# Editing a minibinder against a Pseudomonas UPF0311 protein

The target was C8K61_102486, a UPF0311 family protein from Pseudomonas. Its binding site was a patch of β-strands and neighboring loops that presented aromatic, aliphatic and charged side chains.

Target sequence: MPEPTLQLAMYLSVQIGSGISRGRTELGERIDYPILGGRFAGPGLEGVVPGGGADYYLELDDGTGVLDANYQLHCDDGAVIGVRNRGLLRLTEKGQRLAQSQWPIPEHEYRCRCTPQFTTDSPRYQWLTQHLFLGVVTYPAEHGVWIECYRVD

Starting 88-residue minibinder: RTLRELLREFYDLALEDNPEAKRAIEELGVDPEEQKEEVREVIEDDDLTPEELKREARHVVYYAMVLIGDVNPEIRSVLDKAREVLER

Structure prediction before any mutation:
């Protein structure tokens, strides 16, 4: 059975606001991080991330973070792409202690992977709705999120 | 002209000694020296096949477009030329 391969689809730089706690639920602690802006670029596409939407983040009791971000991409040709990006954030034991007093923490103290999904009615970008994607998430700054998005083939 | 030549032009223009680009990189939380080293390594790796070079350059160019593509028109112009080669 052949292994899947990855092809770069886009890089995204996303700026977020301070977390807004919705309190503890049966599932864990709910924290909303507003999307404030950003940029993206990849083969055949480029544009900005407008303000609007949020990552409706859930922190499970075992420390696992569950990302659930909803926002838009506005392409340079005027097309709009909807994004729903679900993922998992895991920290090392040391990373968990560091995160109590600082963010970001060193990249080797966490792993964050996601599965972004796209919607659009633009024929030019319809291929985004016809593939599965895998993302690597890093946190270069307190309110910065970097996403490297790959098409799964 | 060649993809490697365009990457070298980008490096010399934007990364070697450009305070405006350095500031923009730092504001996004990225280390400008790490960016500089990563791009130099691609330019100088003589063992890359043409296909491997194209793959590495794709990462360099689109990453740079997000990071500093709007800093000034000269940087944007060289990145657009590199993108045209990559998308042929």
């Amino acid at each position: 059975m052949p292994e899947p391969t990855l092809q770069l689809a886009m890089y995204l730089s996303v700026q977020i606001g301070s977390g807004i706690s919705r309190g503890r639920t049966e599932l864990g602690e709910r924290i909303d991080y507003p999307i404030l802006g950003g940029r993206f670029a990849g083969p055949g596409l480029e544009g900005v991330v407008p303000g609007g939407g949020a990552d409706y983040y859930l922190e499970l009791d075992d420390g696992t973070g569950v990302l659930d971000a909803n926002y838009q991409l506005h392409c340079d040709d005027g097309a709009v792409i909807g994004v729903r990006n679900r993922g998992l954030l895991r920290l090392t034991e040391k990373g968990q202690r560091l995160a109590q007093s600082q963010w970001p923490i060193p990249e080797h103290e966490y792993r964050c992977r996601c599965t972004p999904q796209f919607t659009t009615d633009s024929p030019r970008y319809q291929w985004l709705t016809q593939h599965l994607f895998l993302g690597v998430v890093t946190y270069p700054a307190e309110h910065g999120v970097w996403i490297e998005c790959y098409r799964v083939d | 002209r060649t993809l490697r030549e365009l990457l070298r032009e980008f490096y010399d223009l934007a990364l070697e000694d450009n305070p405006e680009a350095k500031r923009a990189i730092e504001e996004l939380g990225v280390d400008p020296e790490e960016q500089k080293e990563e791009v130099r390594e691609v330019i100088e790796d003589d063992d890359l096949t043409p296909e491997e070079l194209k793959r590495e350059a794709r990462h360099v160019v689109y990453y740079a477009m997000v990071l500093i593509g709007d800093v000034n028109p000269e940087i944007r112009s060289v990145l657009d030329k590199a993108r045209e080669v990559l998308e042929r």

The binder's fourth helix laid His59, Tyr62, Tyr63 and Val66 around the target's Tyr11, while its fifth helix ran past the target's Pro43, Gly44 and Glu46. All structures and effects described here came from computational prediction and may not reflect real binding. Each mutant was made from, and compared with, the best design so far, called the baseline.

## E87D

The binder's Glu87, in helix 5, was shortened to aspartate. It had rested against the target's Pro43 and hydrogen-bonded to the backbone of Gly44. Swapping in E87D left an about equally good predicted binder, and the baseline stood. Asp87 only grazed those two residues, suggesting that the original contacts contributed little.

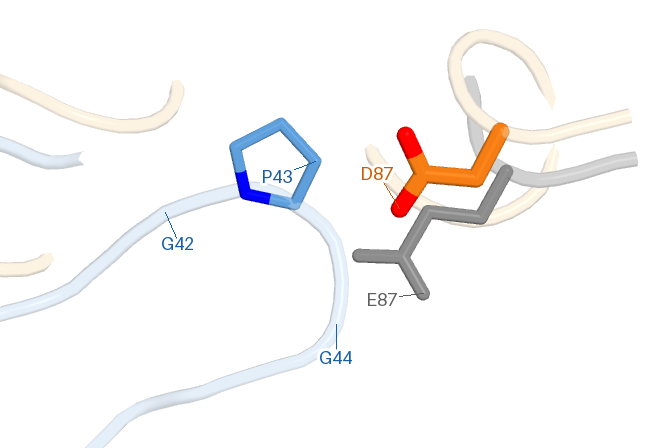
E87D beside the target's Gly42, Pro43 and Gly44, with the old side chain gray, the new one orange and target residues blue. These views use one predicted model apiece and draw its polar contacts as dashes; a bond that most other predictions lack is treated as absent in the text.

## Y63M

Methionine replaced Tyr63, which lay in helix 4 against the target's Tyr11 and Trp146. When modeled, the edit appeared to impair binding, and it was dropped. Met63 reached the same two residues, so a flat ring probably suited this aromatic surface better than a flexible chain did.

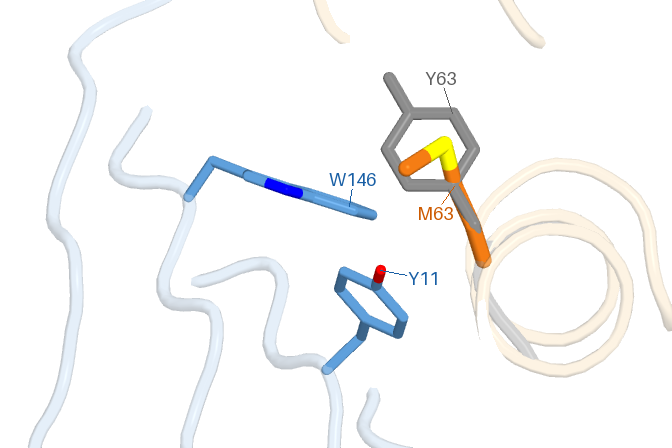
Y63M with the target's Tyr11 and Trp146.

## G29N

Gly29, in a binder loop that just brushed the target's Pro140 and Ala141, became asparagine. The mutant's predicted grip was looser than before, so glycine stayed. Asn29 actually made fuller contact with both residues. The cost may have lain in the loop itself, since glycine allows backbone shapes that other residues adopt less easily.

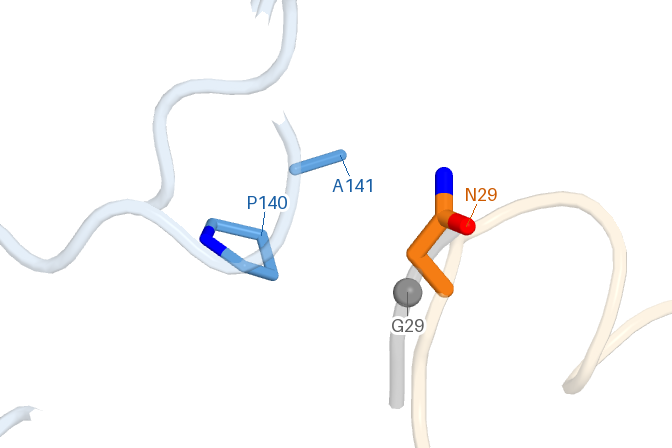
G29N with the target's Pro140 and Ala141.

## R83F

Arg83, in helix 5, formed a salt bridge with the target's Glu46 and was changed to phenylalanine. The swap gave a weaker predicted binder and was set aside. The ring settled against the target's Leu45 and Glu46 but could not pair with a charge, a likely reason for the loss. The binder's His59 and Val66 also gave up contacts.

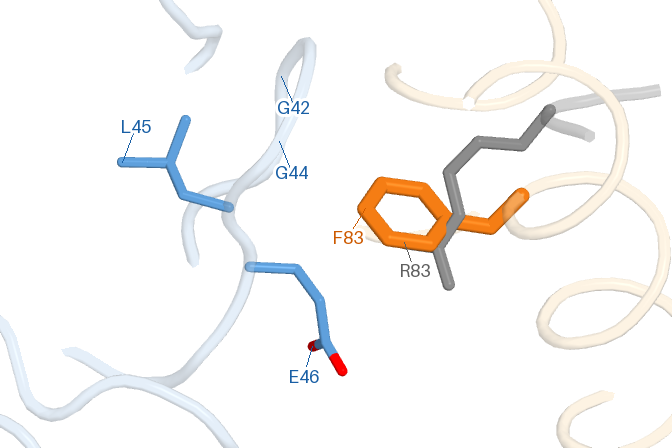
R83F with the target's Gly42, Gly44, Leu45 and Glu46.

## M65F

Phenylalanine replaced Met65 of helix 4, which touched the target's Ala41 and Glu46 and made a backbone hydrogen bond to its Arg39. In the model, this appeared to impair binding, and methionine was retained. Phe65 kept both packing partners, but the hydrogen bond disappeared, as did the salt bridge from the binder's Asp70 to Arg39. The rigid ring may have shifted how the helix sat.

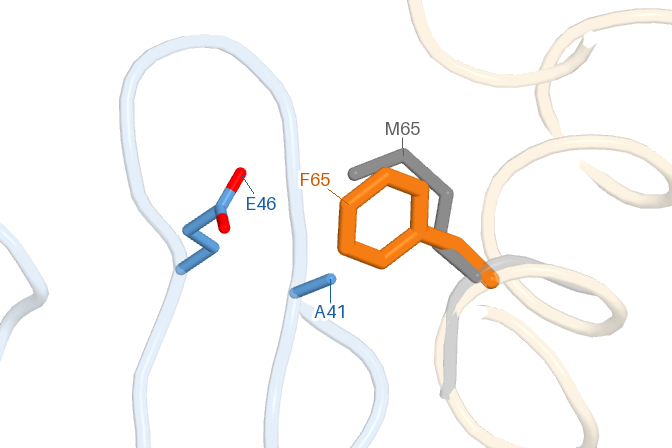
M65F with the target's Ala41 and Glu46.

## R76F

Arg76, in helix 5, was changed to phenylalanine. It had formed a salt bridge with the target's Glu46 while lying near the like charge of the target's Arg39. This mutant's computed grip was far looser, and it was discarded. Phe76 still touched Glu46, but the binder's Arg58, His59 and Val66 lost contacts. The salt bridge apparently outweighed any repulsion from Arg39.

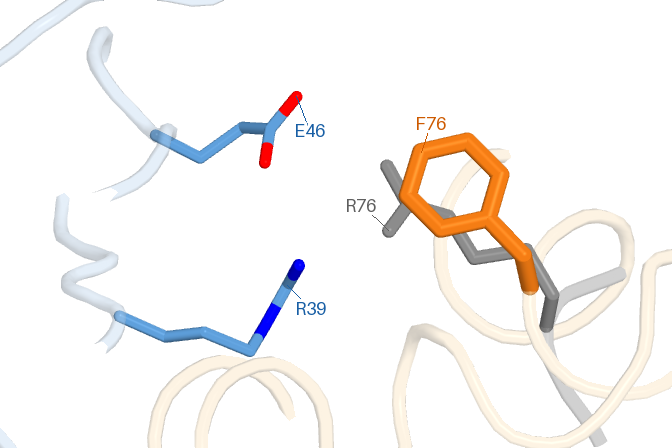
R76F with the target's Arg39 and Glu46.

## R83H

Histidine took the place of Arg83, the other helix 5 partner of the target's Glu46. Swapping it in left a far weaker predicted binder, and the baseline was unchanged. His83 hydrogen-bonded to the backbone of the target's Gly42, but the salt bridge and some helix 4 contacts were gone. Shorter and mostly neutral, histidine probably could not stand in for arginine.

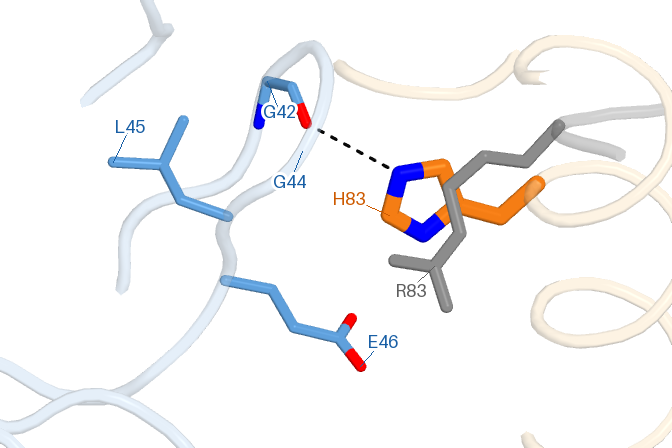
R83H with the target's Gly42, Gly44, Leu45 and Glu46.

## E27R

Glu27, in helix 2, had no lasting contact with the target and became arginine. The modeled charge reversal appeared to leave binding essentially unaffected and was not kept. Arg27 found no partner on the target either, which probably explained the indifference.

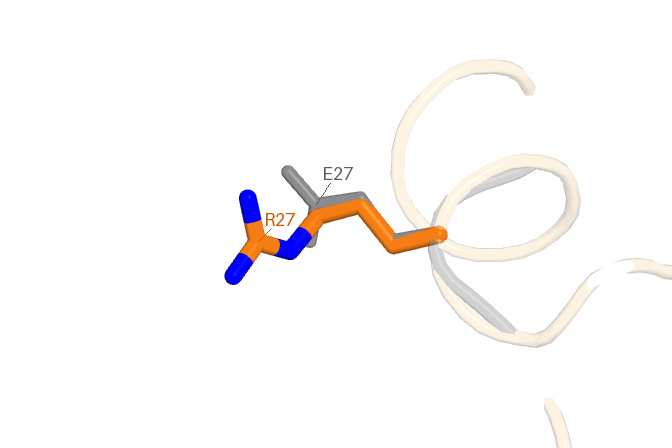
E27R, with no target residue near enough to be drawn.

## R58A

Arg58, which leaned from helix 4 onto the target's Leu8 and Pro43, was trimmed to alanine. The mutant's predicted grip was tighter than before, and it became the baseline. The contacts did not explain this: Ala58 scarcely reached Leu8, and the binder lost Met65's contact with the target's Glu46 and Asp70's salt bridge. Possibly a long, charged side chain had been costly beside nonpolar residues, or alanine steadied the helix.

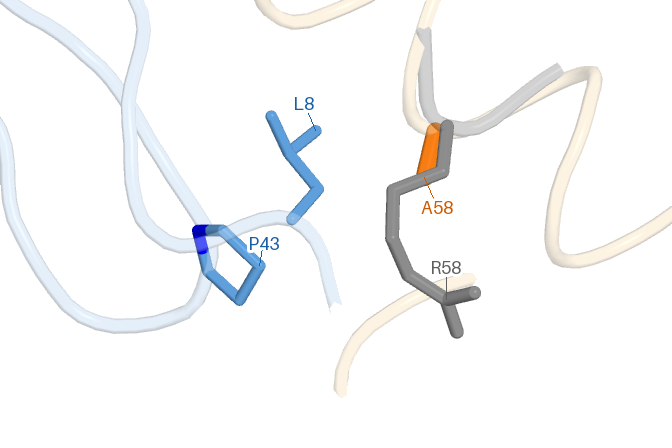
R58A with the target's Leu8 and Pro43.

## R83H in the R58A background

Histidine again replaced the binder's Arg83, which now hydrogen-bonded to the backbone of the target's Gly42 and Leu45 as well as pairing with Glu46. The swap left a far weaker binder in the prediction and was rejected. His83 merely skimmed the target's Gly42, Gly44 and Glu46. A large loss in both backgrounds pointed to a need for arginine's charge and reach.

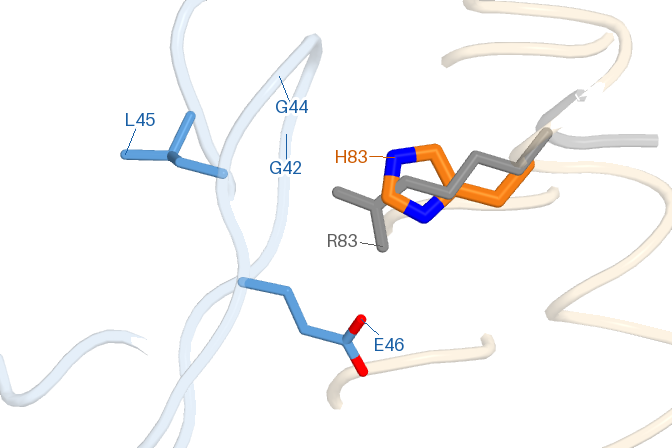
R83H with the target's Gly42, Gly44, Leu45 and Glu46.

## V30F

Val30, a binder loop residue without consistent target contact, was enlarged to phenylalanine. As modeled, the edit appeared to enhance binding, and it joined R58A in the baseline. Phe30 lay against the target's Pro140 and Trp146, probably covering nonpolar surface that valine could not reach. Elsewhere, the binder's Asp70 regained its salt bridge, Met65 traded the target's Ala41 for Glu46, and His59 left the target's Tyr150.

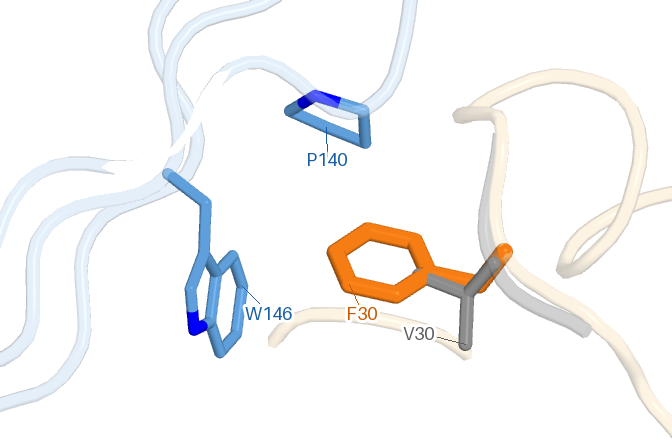
V30F with the target's Pro140 and Trp146.

## E87R

The binder's Glu87, still hydrogen-bonded to the backbone of the target's Gly44, became arginine. The computed grip was neither clearly tighter nor looser, so the baseline remained. Arg87 lost that bond and lay near the like-charged Arg124 of the target. The binder's Arg83 also lost its hydrogen bonds to the target backbone, though packing gained by helix 4 may have compensated.

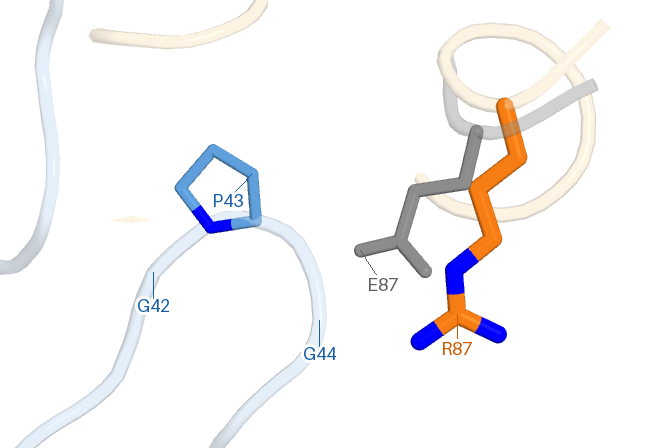
E87R with the target's Gly42, Pro43 and Gly44.

## E87T

Threonine next replaced Glu87, the helix 5 partner of the target's Gly44. This swap left a predicted binder about as good as the baseline and was not adopted. Thr87 made no persistent contact with the target, again implying that the hydrogen bond was dispensable.

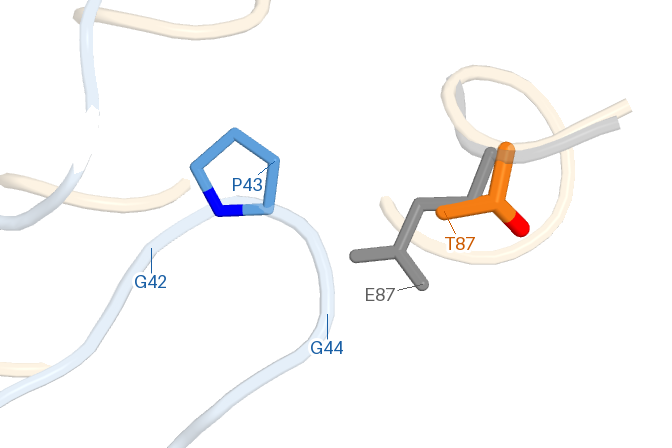
E87T with the target's Gly42, Pro43 and Gly44.

## E87K

The same binder glutamate, with its bond to the target's Gly44, was changed to lysine. Modeled binding appeared largely unaffected, and glutamate stayed. Lys87 did not settle on the target. As with arginine and threonine here, the binder's Arg83 lost its bonds to the target backbone but kept its salt bridge, which suggested that the charge pair mattered more.

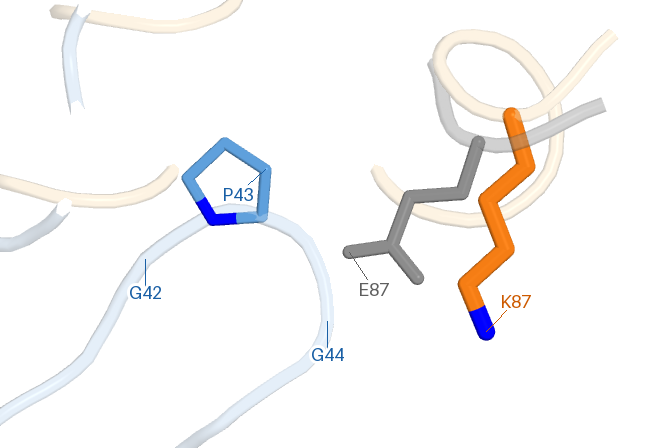
E87K with the target's Gly42, Pro43 and Gly44.

## V66A

Val66 of helix 4, nestled among the target's Tyr11, Ser13, Arg39, Phe40, Ala41 and Trp146, was reduced to alanine. The mutant's predicted grip was looser, and valine was retained. Ala66 no longer reached Ser13, Arg39 or Ala41, and probably left the center of the interface underfilled.

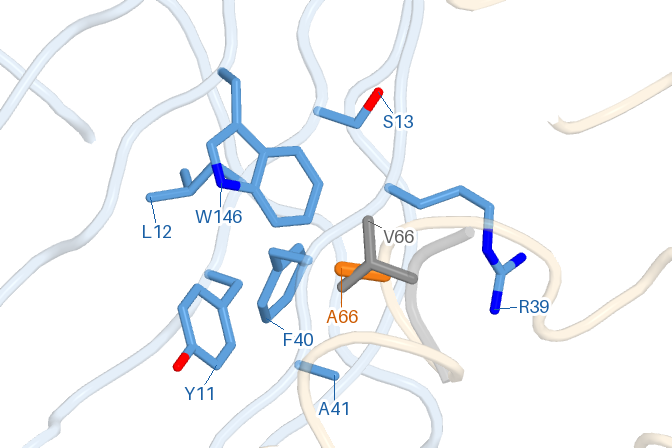
V66A with the target's Tyr11, Leu12, Ser13, Arg39, Phe40, Ala41 and Trp146.

## R76N

Asparagine replaced the binder's Arg76, which still paired with the target's Glu46 close to Arg39. Swapping in R76N left a far weaker predicted binder, and the edit was dropped. Asn76 had no stable hold on the target. Since polar and aromatic replacements both fared badly, the missing salt bridge was the likeliest shared cause.

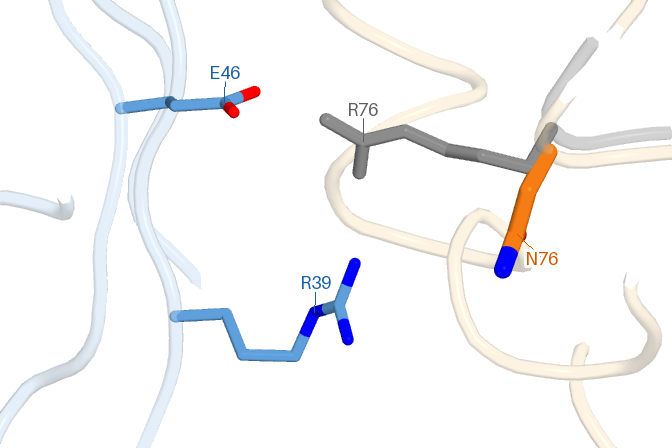
R76N with the target's Arg39 and Glu46.

## R58A and V30F together

The best design carried R58A and V30F, and it was predicted to be far better than the start, with a confidently modeled interface.

Final sequence: RTLRELLREFYDLALEDNPEAKRAIEELGFDPEEQKEEVREVIEDDDLTPEELKREAAHVVYYAMVLIGDVNPEIRSVLDKAREVLER

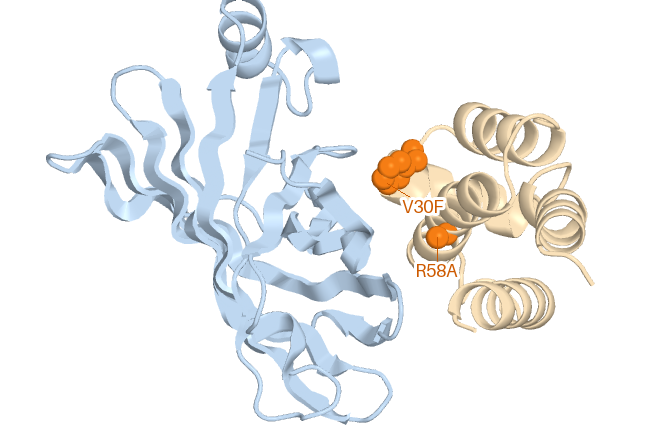
The final complex, with the target pale blue, the binder pale orange and the side chains changed by V30F and R58A as orange spheres.

The predictions favored a binder that covered the target's Tyr11 and Trp146 with well-fitting nonpolar and aromatic groups. That meant valine over alanine at binder position 66, tyrosine over methionine at 63, and phenylalanine at 30 to extend the patch to the target's Pro140. The binder's His59, Tyr62, Leu67 and Asp70 also lined the interface but were never edited. Beside this patch, the predictions strongly favored arginines at 76 and 83, both paired with the target's Glu46, and every neutral replacement tried there was costly.

Elsewhere on the binder, the models preferred alanine to arginine at 58, disfavored phenylalanine in place of Met65 and asparagine in place of Gly29, and tolerated either charge at 27 and 87. Extra contact alone did not ensure better predicted binding: the favored design extended the aromatic patch while keeping both salt bridges to the target's Glu46.